# A nanobody against a bacterial carrier domain

The starting design is a nanobody (VHH) set against a bacterial carrier domain-containing protein. All structures and binding effects here are computed, not measured.

Target sequence: MIPLKEQIRAFVVESFLFGDTTRTIADDASLIENDIIDSTGILELVTFVEDSFGITVGDAEILPANFDSISKVAAFIASKRSATGPIAAVA

Starting design: QVQLQESGGGLVQPGGSLRLSCAASGGTLANGLTSWVRQAPGEGREWVSSILGRFGLKFYADSVKGRFTIARDNVKNTLYLLMDSLKSDDTAVYYCAKEEWTEAEGEQVHWGQGTQVTVSS

Backbone model:
Amino acid sequence: MIPLKEQIRAFVVESFLFGDTTRTIADDASLIENDIIDSTGILELVTFVEDSFGITVGDAEILPANFDSISKVAAFIASKRSATGPIAAVA
Amino acid sequence: QVQLQESGGGLVQPGGSLRLSCAASGGTLANGLTSWVRQAPGEGREWVSSILGRFGLKFYADSVKGRFTIARDNVKNTLYLLMDSLKSDDTAVYYCAKEEWTEAEGEQVHWGQGTQVTVSS
Repeated sequence: MIPLKEQIRAFVVESFLFGDTTRTIADDASLIENDIIDSTGILELVTFVEDSFGITVGDAEILPANFDSISKVAAFIASKRSATGPIAAVA
Repeated sequence: QVQLQESGGGLVQPGGSLRLSCAASGGTLANGLTSWVRQAPGEGREWVSSILGRFGLKFYADSVKGRFTIARDNVKNTLYLLMDSLKSDDTAVYYCAKEEWTEAEGEQVHWGQGTQVTVSS
């Protein structure tokens, strides 16, 4: 299946770069400092994460440490899925 | 739980076209990640294409870019794969898969039973 970071990158490119695939975004690049997103864009990114990955983002979790780069978003999703505990392996 | 049923497969000559359908019931295709995956005889499963979230972000394997188009009809709750310029290497059983994550159950992938596509001259 598609890597999580590539799913996040596609959303960022489509929503904030208006589909411009020629612009390269490093996984760790700050989305805020590179003027890719603003405060409204963060909320759109949160909505995307909840909708696409089935997790709930609390108000206290809406922080640049969790959302200011592709890598930070990916790590946040992974941490949320780990915190809910594992489902038993397929029999 | 979502249940998936593929249809539209068949025998076609090289250069031909087919449209596959994946009808969903018991759950929606309008969010999350839904994919086409294929398996040729004696091979592992190969990811083909996906559509993600309410915005319908589309992804394609390099082997099918420019030839295949994924589409979703949220009213009919149906996923499509429009296949053009078919080659013998596209011969496979094509599966629809829906990925879901829930707090109660963790990651789950729901598979259809598959539809055979055969490209032969």

Residues are numbered sequentially along each chain, not by an antibody scheme.

The binder's CDR2 lays L52, F55, L57 and F59 across a largely helical target surface that includes Q7, A10, F11 and F48. Binder S35, W47 and E99 gather around M1 at the target's N-terminus. From CDR3, W101 reaches target R81 and T84, and E103 also meets T84. Each round edits the incumbent, the best design so far.

## CDR2 near the target's N-terminus

Round 1 tries F59K, and predicted recognition of the target is far poorer. Binder F59 rests on target I2, Q7 and A10, whereas the lysine variant cannot be placed reliably. A flexible, charged chain is probably a poor substitute for a ring on this mostly nonpolar patch.

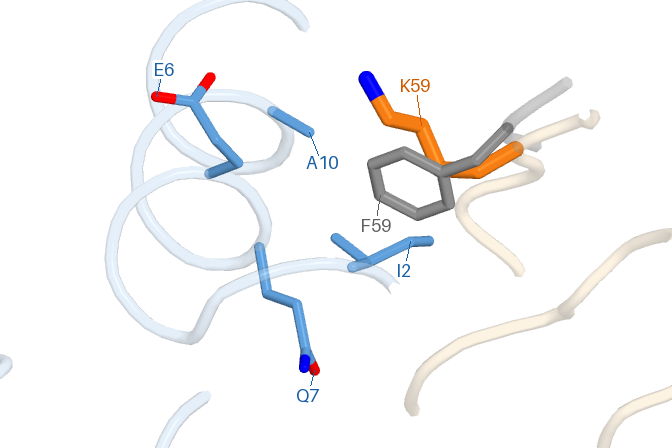
The F59K edit, with the old side chain in gray, the new one in orange, and target I2, E6, Q7 and A10 in blue. Only one of the repeated predictions is pictured each time, with dashes for its possible hydrogen bonds; the text counts only contacts that most of the models share.

In round 2, S50F is predicted to hinder binding severely. The small serine only grazes target I2, and with phenylalanine no dependable binding arrangement emerges. Light contact need not mean spare room, and the ring may simply not fit.

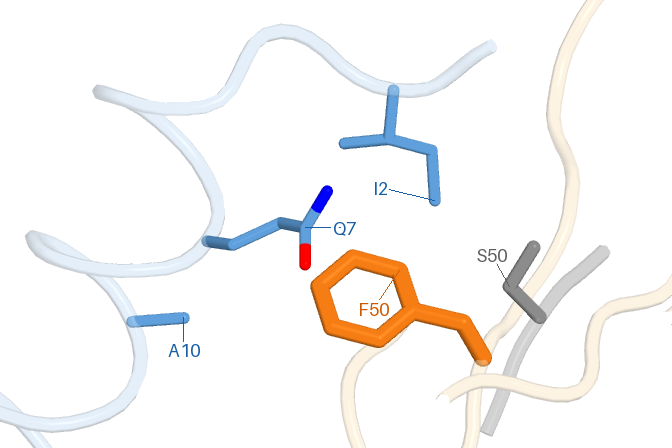
The S50F edit beside target I2, Q7 and A10.

## CDR3 at target R81

Round 3 brings W101F, which leaves predicted affinity about as it is. Tryptophan lies against target R81 and T84. Phenylalanine keeps R81 and meets target I55 in place of T84, while binder E107 gains a salt bridge to R81. A smaller aromatic ring seems adequate but offers no advantage, so the starting design remains the incumbent.

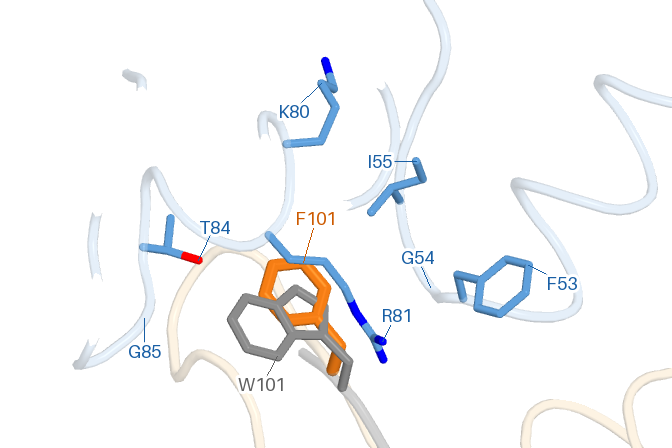
The W101F edit among target residues including I55, R81 and T84.

## CDR1 facing target Q7 and M1

In round 4, the computed affinity of the L33M variant comes out ahead of the incumbent's. Leucine scarcely reaches target Q7, while methionine settles against it, perhaps because its unbranched chain extends farther. Elsewhere, binder L57 gains contact with target F48, and binder S35 and E99 lose their contact with target M1. L33M is carried forward.

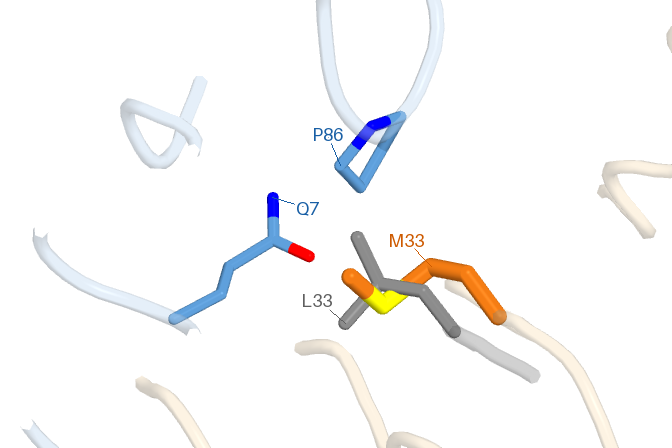
The L33M edit with target Q7 and P86.

Round 5 sets S35M against the incumbent, and the variant is predicted to bind tighter. Serine has no consistent target contact at this stage, whereas methionine reaches target M1, plausibly giving that nonpolar side chain a matching partner. Binder L52 also picks up target F53, although binder M33 slips off target Q7. S35M joins L33M in the incumbent.

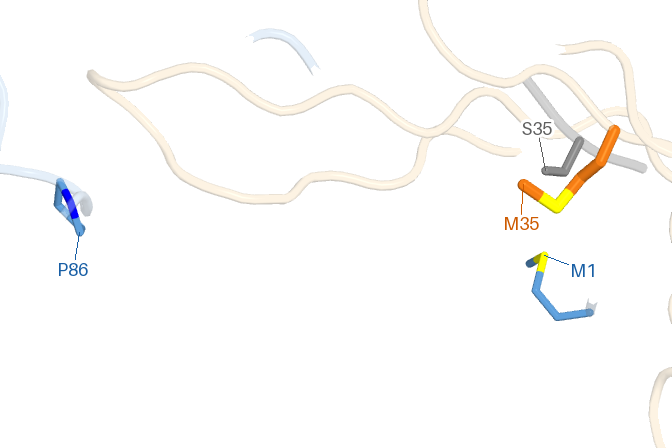
The S35M edit with target M1 and P86.

## The binder's loops across the target helices

Following L57K in round 6, the binder is expected to hold the target far less tightly. Leucine sits among target A10, F11, E14 and F48, and the lysine variant has no convincing placement. Although E14 offers an opposite charge, the cost of putting lysine among the nonpolar neighbors probably outweighs any attraction.

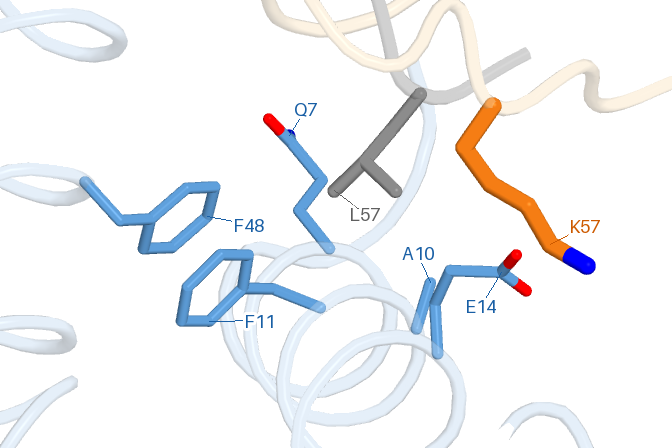
The L57K edit amid target Q7, A10, F11, E14 and F48.

In the G32T variant of round 7, modelled recognition is much poorer. This CDR1 glycine makes a backbone-to-backbone hydrogen bond with target D51, and with threonine the complex becomes uncertain. Threonine branches right beside the backbone, which may crowd this close approach or strain the loop.

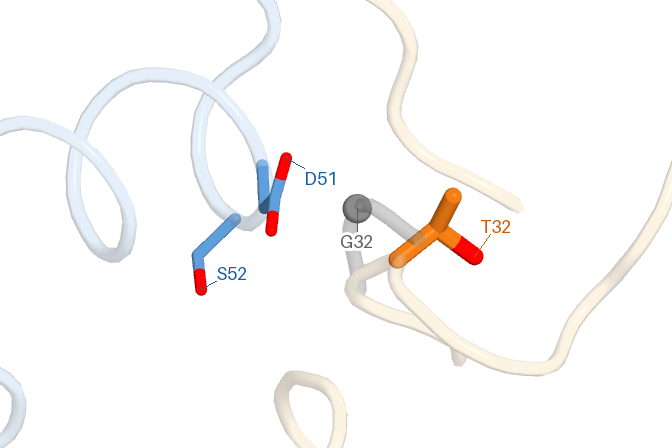
The G32T edit next to target D51 and S52.

Round 8 tests W101D, which greatly hinders predicted binding. In the incumbent, tryptophan covers target G54, I55 and R81. Aspartate forms a salt bridge with R81 but gives up that packing, and binder L52 loses target F53. The charge pair apparently cannot replace a broad ring surface.

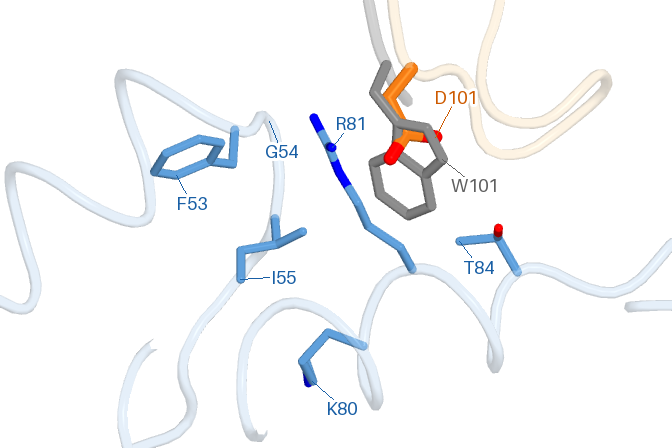
The W101D edit with nearby target residues, including G54, I55 and R81.

## CDR2 around target F48

Round 9 makes the edit L52F, which sharply weakens predicted affinity. Leucine nestles among target Q7, F48, S52 and F53, while the phenylalanine variant finds no reliable fit. Both side chains are hydrophobic, so size or shape is the likely difficulty.

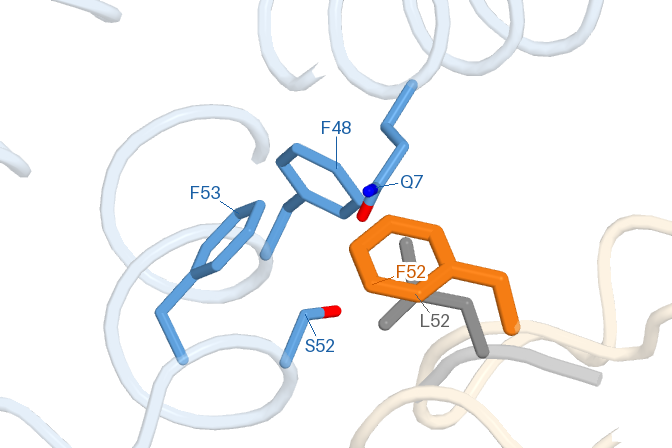
The L52F edit among target Q7, F48, S52 and F53.

In round 10, the modelled affinity of L52H comes out far behind the incumbent's. Histidine hydrogen-bonds to target Q7 and still lies against Q7 and F53, but it loses target F48 and S52. Together with the previous round, this suggests that the site suits leucine's aliphatic shape better than a flat ring, even one that adds a hydrogen bond.

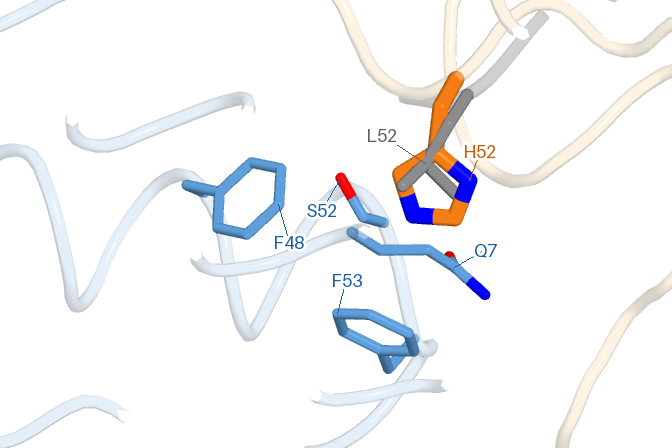
The L52H edit among target Q7, F48, S52 and F53.

Round 11 compares G53R with the incumbent, and the variant is predicted to bind much more weakly. Glycine just brushes target D51 and S52, and with arginine the binder's position is unresolved. There may be too little space for a long side chain, despite the acidic D51 nearby.

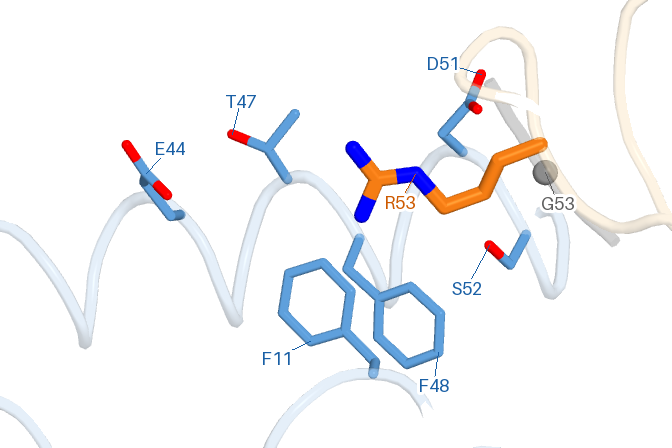
The G53R edit facing target residues including F48, D51 and S52.

After F55Y in round 12, the binder is expected to bind about as tightly as the incumbent. Phenylalanine contacts target F11 and F48. Tyrosine keeps only F11, and binder L52 loses target F53. The retained ring contact with F11 may be enough, but the edit is not carried forward.

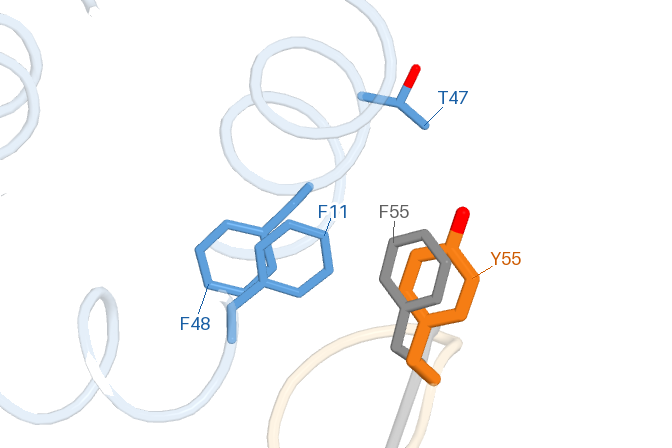
The F55Y edit with target F11, T47 and F48.

## CDR1 and CDR3 around target G54 and R81

With E99R in round 13, predicted recognition is poorer. In the incumbent, binder E99 forms a salt bridge with target R81. Arginine loses this and only skims target M1, and binder L52 again parts from target F53. Replacing an attractive pair with like charges plausibly explains the decline.

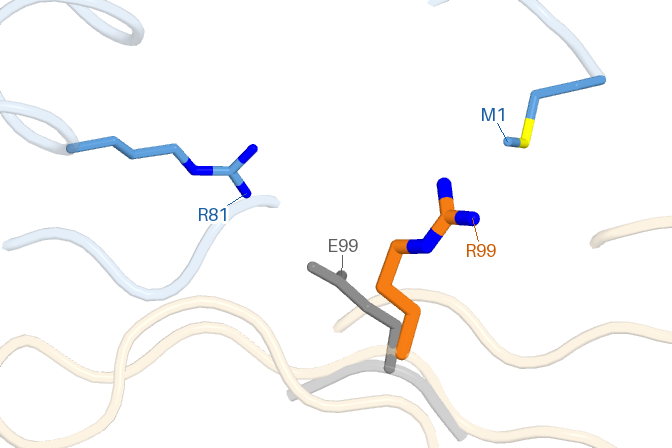
The E99R edit with target M1 and R81.

In round 14, G32Q is predicted to help binding. Glycine's backbone hydrogen bond to target D51 gives way to glancing contacts with target D51 through G54 and with R81. Binder M33 regains target Q7 and binder W101 adds target G85, while the contact from binder L52 to target F53 and the salt bridge from binder E99 to target R81 disappear.

These mixed changes do not clearly explain the gain. Unlike threonine, glutamine has no branch beside the backbone, which may let it fit. G32Q is carried forward.

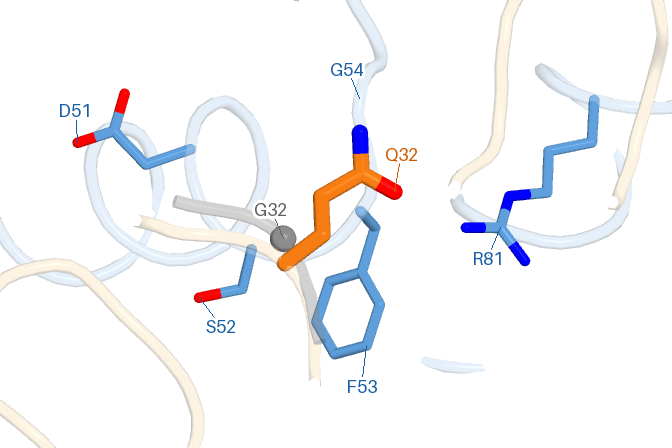
The G32Q edit alongside target D51, S52, F53, G54 and R81.

Round 15 introduces W101P, which greatly weakens computed affinity. Tryptophan now spans target G54, I55, R81 and G85, and the proline variant yields no trustworthy complex. Proline removes the aromatic surface and restricts the backbone, and either change could be responsible.

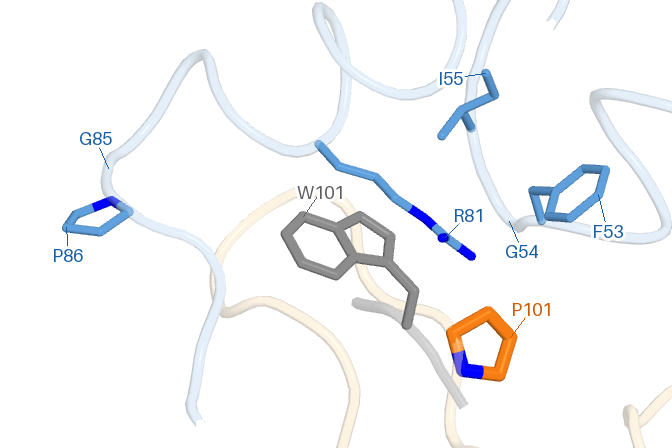
The W101P edit with target residues including G54, I55, R81 and G85.

In round 16, the predicted affinity of G106F falls far behind the incumbent's. Glycine lightly touches target P86, while phenylalanine finds no lasting partner. Binder W101 also loses target G85, and binder E103 loses target T84, suggesting that the edit reshapes CDR3 at its neighbors' expense.

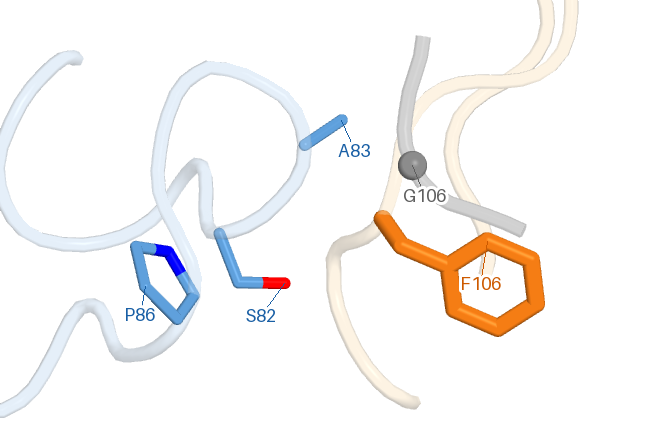
The G106F edit near target S82, A83 and P86.

## The whole interface

The best design overall carries G32Q, L33M and S35M, all in CDR1. Its predicted binding is far better than the starting design's, and its interface is modelled with confidence.

Final design: QVQLQESGGGLVQPGGSLRLSCAASGGTLANQMTMWVRQAPGEGREWVSSILGRFGLKFYADSVKGRFTIARDNVKNTLYLLMDSLKSDDTAVYYCAKEEWTEAEGEQVHWGQGTQVTVSS

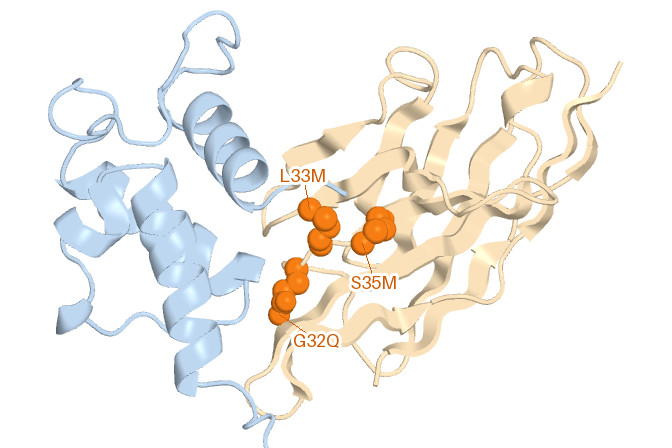
The final complex, with the target in pale blue, the binder in pale orange, and the side chains changed by G32Q, L33M and S35M as orange spheres.

The predictions favor a nonpolar CDR2 face against the target's helices. That means leucine at binder position 52 against target Q7, F48 and S52, leucine at 57 against target A10, F11, E14 and F48, and phenylalanine at 59 against target I2, Q7 and A10. They also favor an aromatic ring at binder position 101 over target I55 and R81. Tryptophan and phenylalanine fare alike there when compared, as do phenylalanine and tyrosine at binder position 55.

In CDR1, the preference is for flexible side chains: glutamine at 32, methionine at 33 against target Q7, and methionine at 35, which joins binder W47 on target M1. The final model also has binder N31 against target D51, binder R54 in a salt bridge with it, and binder E103 on target T84, though no round edits those positions.

The predictions argue against lysine at binder positions 57 and 59, rings at 52, bulky replacements at 50, 53 and 106, threonine at 32, charge reversal at 99, and aspartate or proline at 101. On this surface, they favor keeping well-fitted packing over trading it for a new hydrogen bond or salt bridge.